The starting design was a 123-residue nanobody (VHH) directed at the PpiC domain of the chaperone SurA from Pseudoalteromonas atlantica. All structures and binding outcomes described here were computed, not measured.

Target sequence: QAEYHLGHILIGFPPEPTDEDVSKAKDTAEKVLELLNNGSEFAKIATASSSGSKALEGGDLGWMNINSMPTLFAEAVQGTSKDDLIGPIRSGAGFHVLKIID

Starting nanobody: QVQLVESGGGLVQPGGSLRLSCAASGFTFSDYYMTWVRQAPGKGPEWIATISSSGFTFYDDSTKGRFTISRDNAKNTLYLQMTSLKPEDTALYYCAKQRYGITRGGRGRYDYRGPGTQVTVSS

Structure prediction before any mutation:
């Protein structure tokens, strides 16, 4: 089974977000992607910006089996290579950014 | 059905400029990231640039400053303005519809790509 070492950033919005809440979160997530694409360190951006549970650990989700990760992430990571950045991926909690660490 | 149709390619001298277009149909264009990729004979695909649904742009270093990606969501059209063209830019250029993000090397998570338009830079 395929396994991926994932980095994760969540730019969250409240439950039942307004259109403005969603737009602001999306804009922030896209700015995060721009910074990462220009060479900013994923772990530092995650610590500074992520609402995810692993934010203080640099967004490191560890190695995840494709069958045990959320379906939305499993679909997004297929066909990717090391160092690829993926997102923003919308969920009920906000916008997710993933990095394929390995 | 999703369709992407590129145009604007052709023969141009070194130093010249071209504007490529990609007409999109069959999906809500404004919801998707769009990407330009090129492929020269005997080489793997090369990612050039991606533009987000909100208009943020991301460029590969090799073309940054010479190529500009843009979109017109009202016309469902993606553009690539190319300037200061070099023989090394000779390739088949195609656009791609992506659900997410930035991909390297043209091996993306794109949902669909067009057939491409040939750009040839030669004296």

Residues are numbered sequentially along each chain, not by an antibody scheme. CDR1 and CDR2 lay against a target helix. Binder Y33, S52 and S54 hydrogen-bonded to target E30, and binder S53 to target K26, while binder F56 and F58 covered the helix from E30 to N37. CDR3 reached across a neighbouring surface that included target A76, S81 and G87.

## Round 1: G101Y

Binder G101, in CDR3, shared a backbone hydrogen bond with target G87. Tyrosine here was predicted to be helpful, and the variant became the current lead. Y101 kept the bond and rested on target L33, probably shielding hydrophobic surface that glycine could not. Binder D31 also gained a bond to target K26, and binder T103 engaged target D84 and L85.

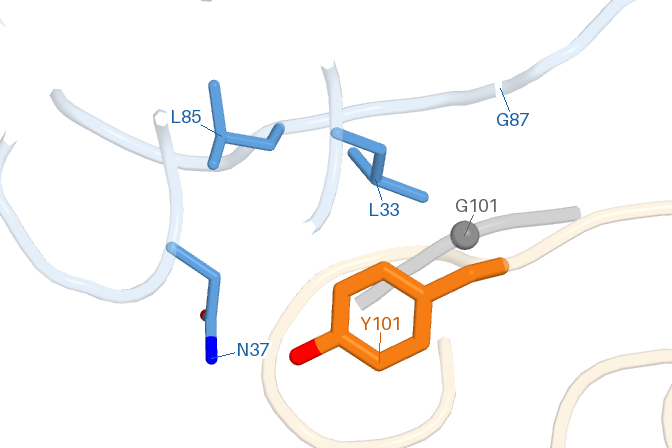
G101Y with the old residue in gray, the new side chain in orange, and target L33, N37, L85 and G87 in blue. Here and below, any dashes link polar atoms that lie close in one sampled model; the text counts only contacts that most of the models share.

## Round 2: G105S

Binder G105 had no lasting contact with the target. The mutation to serine was predicted to be harmful. S105 made no steady contact either, but binder R107 lost a salt bridge to target D84. The loop may need glycine's flexibility to position its neighbours.

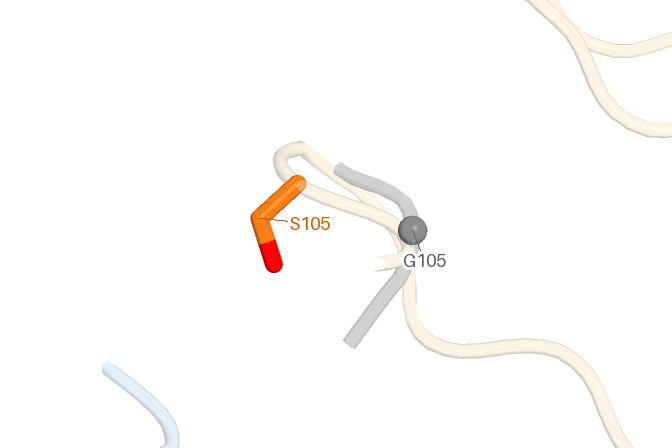
G105S, with no target residue near enough to draw.

## Round 3: Y101N

Asparagine replaced binder Y101, which touched target L33 and bonded to G87. The predicted effect was harmful. N101 only grazed target G87 and P88, and losing both tyrosine interactions probably outweighed the contacts gained elsewhere.

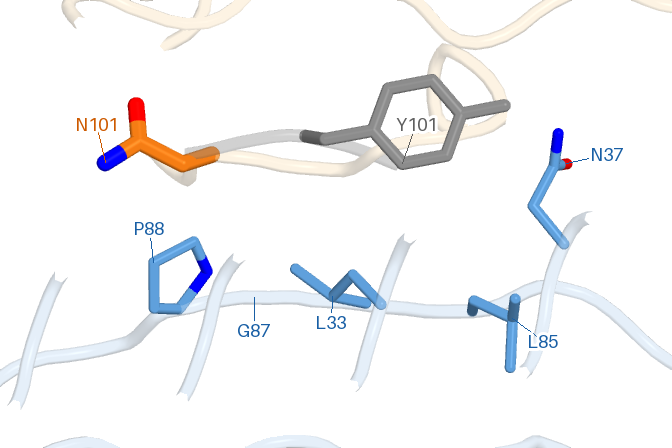
Y101N beside target L33, N37, L85, G87 and P88.

## Round 4: Y101H

The same tyrosine, spanning target L33 and G87, was changed to histidine. This was predicted to be very harmful. The backbone bond survived but the L33 contact did not, suggesting that a smaller, more polar ring covered the leucine poorly.

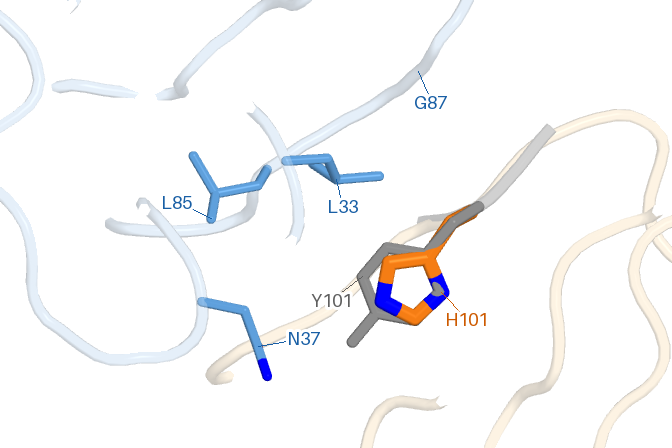
Y101H near target L33, N37, L85 and G87.

## Round 5: Y33H

In CDR1, binder Y33 hydrogen-bonded to target E30 and lay against E30 and P88. Histidine was predicted to be harmful. It kept only the packing against E30, perhaps being too small and polar to bridge across to the proline.

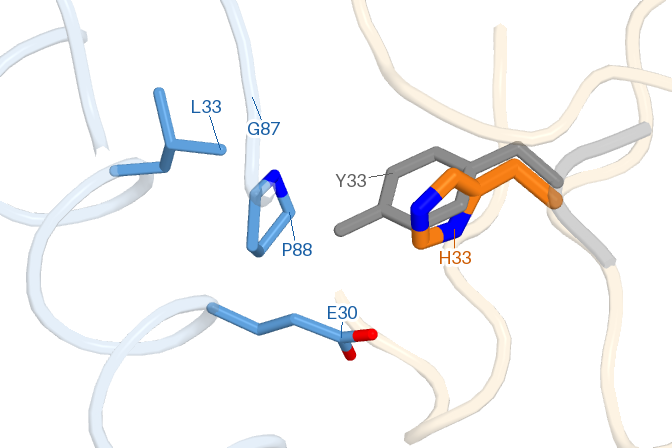
Y33H among target E30, L33, G87 and P88.

## Round 6: F58Y

Binder F58, in CDR2, leaned on target L33 and N37. Adding a hydroxyl was predicted to be helpful, so F58Y joined G101Y in the current lead. Y58 touched only N37 in this model, and binder Y33 lost its bond to target E30. These contacts did not explain the gain.

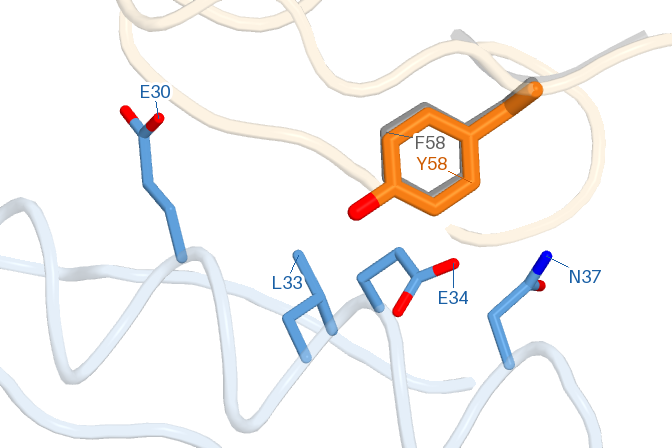
F58Y alongside target E30, L33, E34 and N37.

## Round 7: F56Y

The ring of binder F56 lay across target E30, K31 and E34. Tyrosine was predicted to be harmless but no better, and was not kept. It touched the same residues, so the ring probably mattered more than the hydroxyl.

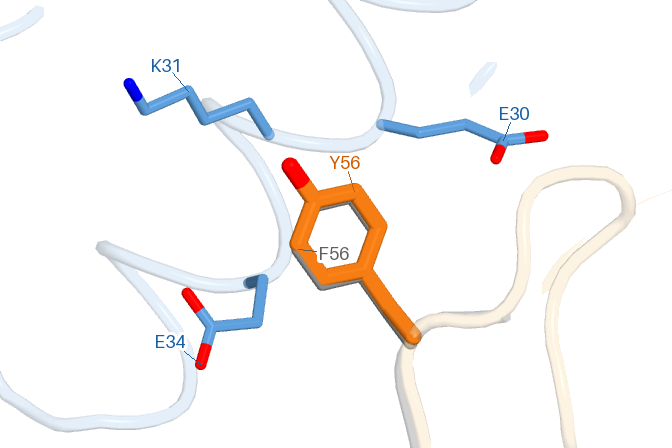
F56Y with target E30, K31 and E34.

## Round 8: S52R

Binder S52 hydrogen-bonded to target E30. Arginine in its place was predicted to be severely harmful, and the nanobody could no longer be placed reliably on the target. Despite its complementary charge, arginine may have been too bulky.

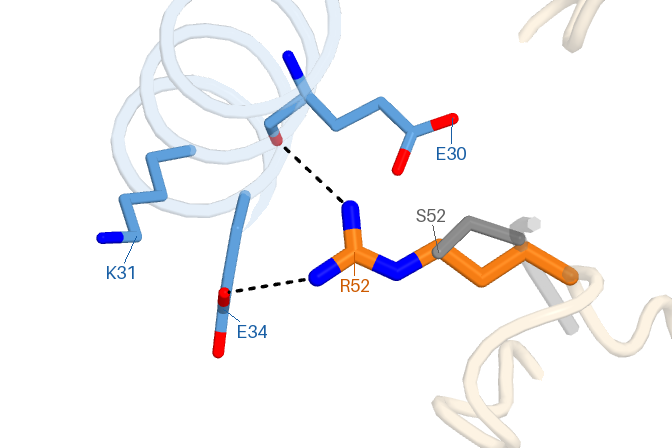
S52R near target E30, K31 and E34.

## Round 9: T103I

Binder T103 touched target D84 and bonded to the backbone of target L85 through both its own backbone and its hydroxyl. Isoleucine came out as very harmful in the prediction. I103 kept the backbone bond and contacted target L33, N37 and L85, but binder Y101 left target L33 and binder R107 lost its salt bridge. The missing hydroxyl and disturbed neighbours likely cost more than the new packing returned.

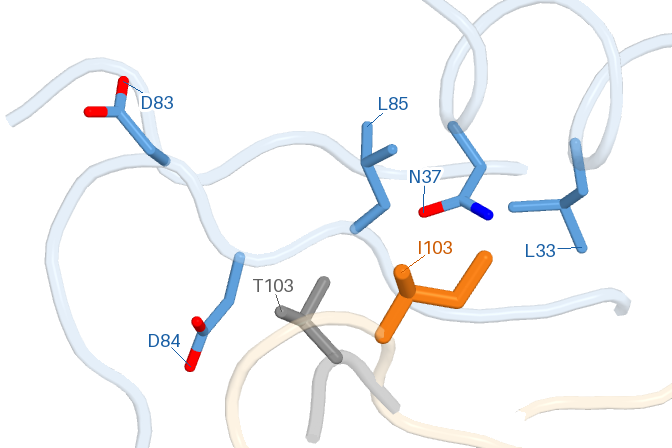
T103I amid target L33, N37, D83, D84 and L85.

## Round 10: S52E

Glutamate replaced binder S52, a hydrogen-bond partner of target E30. It was predicted to be strongly harmful. E52 pressed against E30, bringing negative charge close to both target E30 and E34, which probably repelled it.

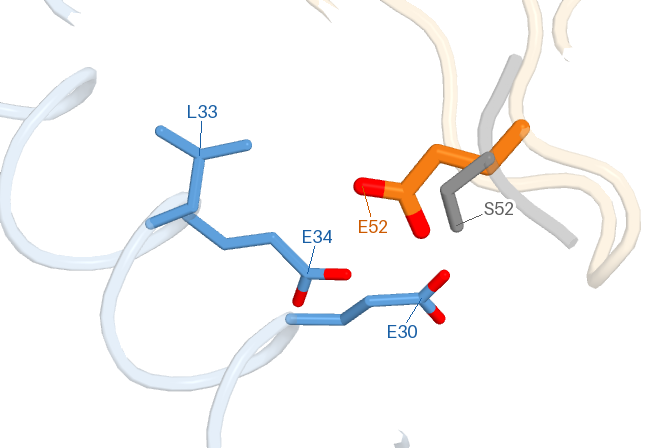
S52E beside target E30, L33 and E34.

## Round 11: R109K

Binder R109 bonded to the backbone of target E75, A76 and Q78. Lysine was predicted to be harmless, with no gain, so arginine stayed. K109 made the same bonds, suggesting that either long, positive donor suited these carbonyls.

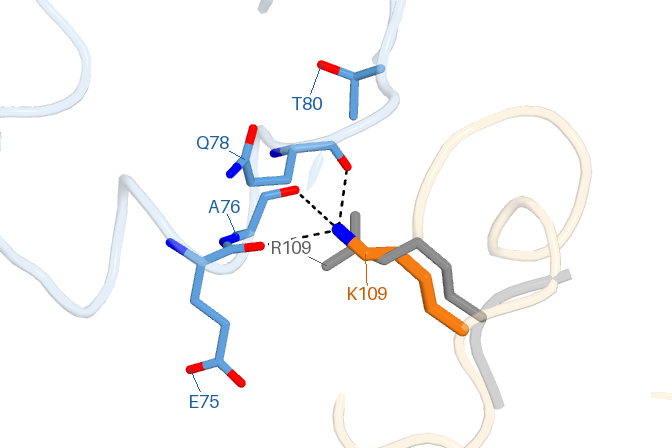
R109K with target E75, A76, Q78 and T80.

## Round 12: Y101N

Asparagine was tried again, now alongside F58Y, with binder Y101 still contacting target L33 and G87. The prediction was that it would be very harmful. N101 merely brushed target L85, I86 and G87, and binder Y100 lost contact with target G87 and P88. This stretch of CDR3 appeared to loosen without the tyrosine.

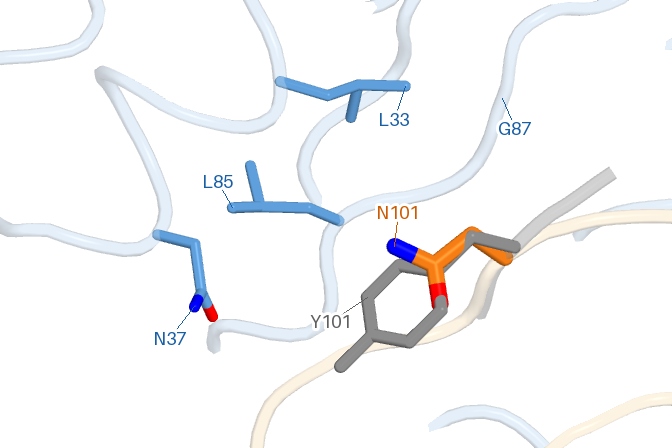
Y101N next to target L33, N37, L85 and G87.

## Round 13: F56K

Lysine replaced binder F56 over target E30, K31 and E34. The swap was predicted to be harmful. K56 touched both glutamates but lost K31, and opposite charge apparently could not make up for the flat ring.

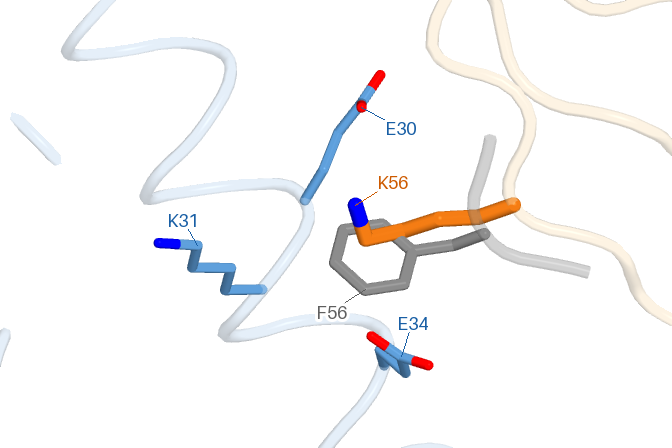
F56K beside target E30, K31 and E34.

## Round 14: Y33F

In the current lead, binder Y33 rested on target E30 and P88 without a hydrogen bond. Removing its hydroxyl was predicted to be helpful, and Y33F was carried forward. F33 held both contacts and added target L33, plausibly because a nonpolar ring settled better between leucine and proline.

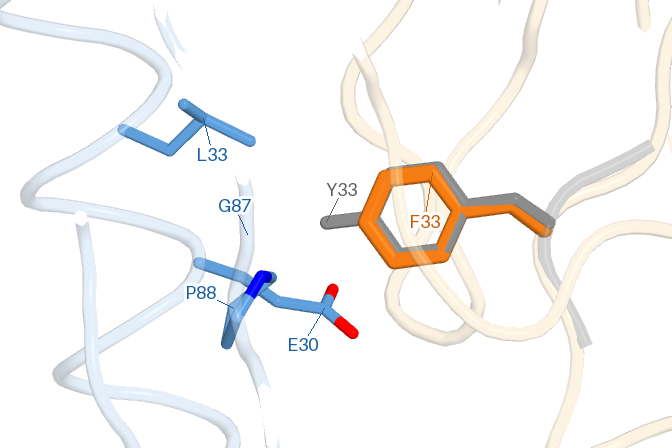
Y33F among target E30, L33, G87 and P88.

## Round 15: F56E

Binder F56, still lying on target E30, K31 and E34, became glutamate. A strongly harmful effect was predicted. E56 lost K31 and sat against the two target glutamates, likely adding repulsion to the loss of the ring.

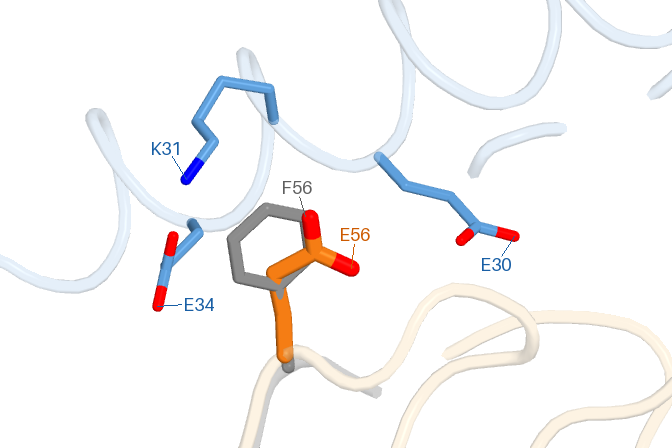
F56E near target E30, K31 and E34.

## Round 16: R107L

Binder R107 formed a salt bridge with target D84. Leucine was predicted to be harmless, offered no advantage and was not adopted. L107 had no stable target contact, so the bridge seemed to contribute little.

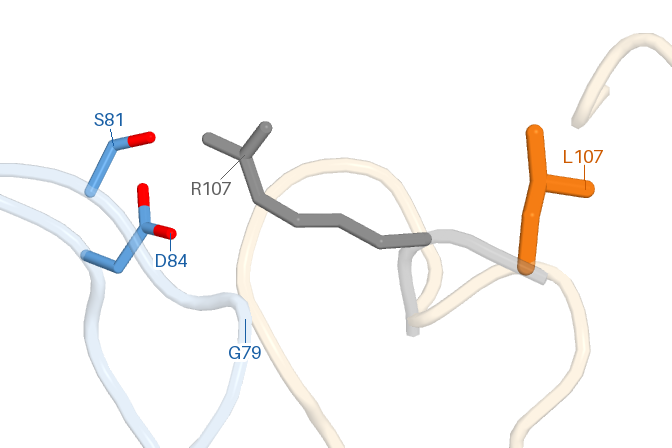
R107L with target G79, S81 and D84.

## Round 17: F56Q

Glutamine took the place of binder F56 on target E30, K31 and E34. This mutation was predicted to be very harmful. Q56 touched only E34. Since glutamine is uncharged, lost ring packing was the likely cause.

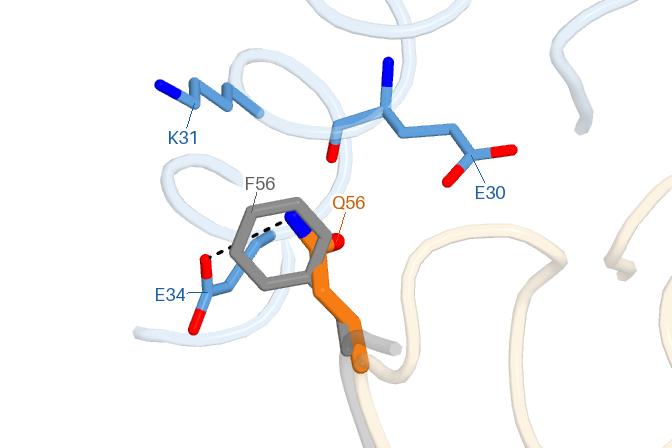
F56Q alongside target E30, K31 and E34.

## Round 18: Y101Q

Binder Y101, resting on target L33 and bonded to G87, was mutated to glutamine. It was predicted to be highly harmful. Q101 kept both interactions, so its own contacts did not explain the drop. The effect may have been indirect, as binder Y58, R107 and R109 lost contacts with target L33, D84 and A76, respectively.

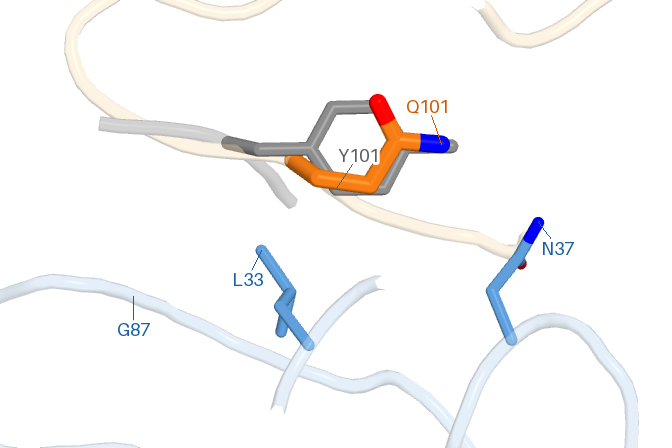
Y101Q beside target L33, N37 and G87.

## The resulting design

The best design was G101Y+F58Y+Y33F. It was predicted to be far better than the starting nanobody, and its interface was modelled with confidence.

Final nanobody: QVQLVESGGGLVQPGGSLRLSCAASGFTFSDYFMTWVRQAPGKGPEWIATISSSGFTYYDDSTKGRFTISRDNAKNTLYLQMTSLKPEDTALYYCAKQRYYITRGGRGRYDYRGPGTQVTVSS

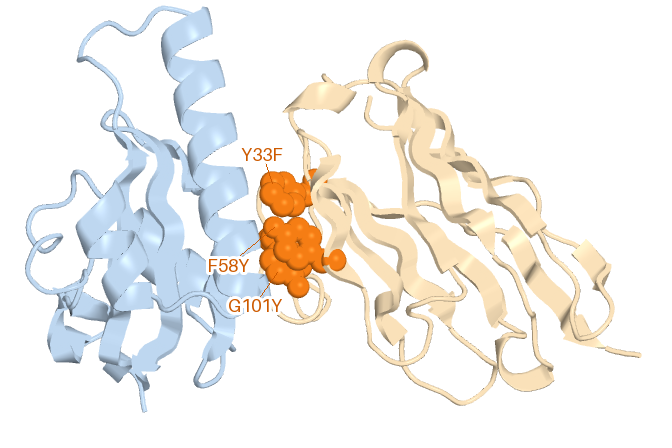
The whole final complex, with the target in pale blue, the binder in pale orange and the mutated side chains as orange spheres.

## What the target wants

Along the target helix, the predictions favored aromatic rings around a cluster of small hydrogen-bond donors. Binder S52, S53 and S54 all bonded to target E30, although only S52 was varied. Phenylalanine did best at binder position 33, against target E30, L33 and P88. Binder position 56 accepted phenylalanine or tyrosine over target E30, K31 and E34, and position 58 preferred tyrosine, which touched target L33 and N37 in the final model.

In CDR3, the predictions favored tyrosine at 101 and threonine at 103, bonded to the backbone of target G87 and L85, with glycine retained at 105. Binder Y100 and I102 added packing around target I86 but were not varied. Arginine or lysine served at binder position 109, and the salt bridge from 107 appeared dispensable.

The binder changes to avoid, according to the predictions, were long charged residues at 52, nonaromatic polar or charged residues at 56, histidine at 33, smaller polar residues at 101 and isoleucine at 103. Acidic side chains near target E30 and E34 fared badly, and the basic ones tried there also lost ground, so fit seemed to matter more than complementary charge.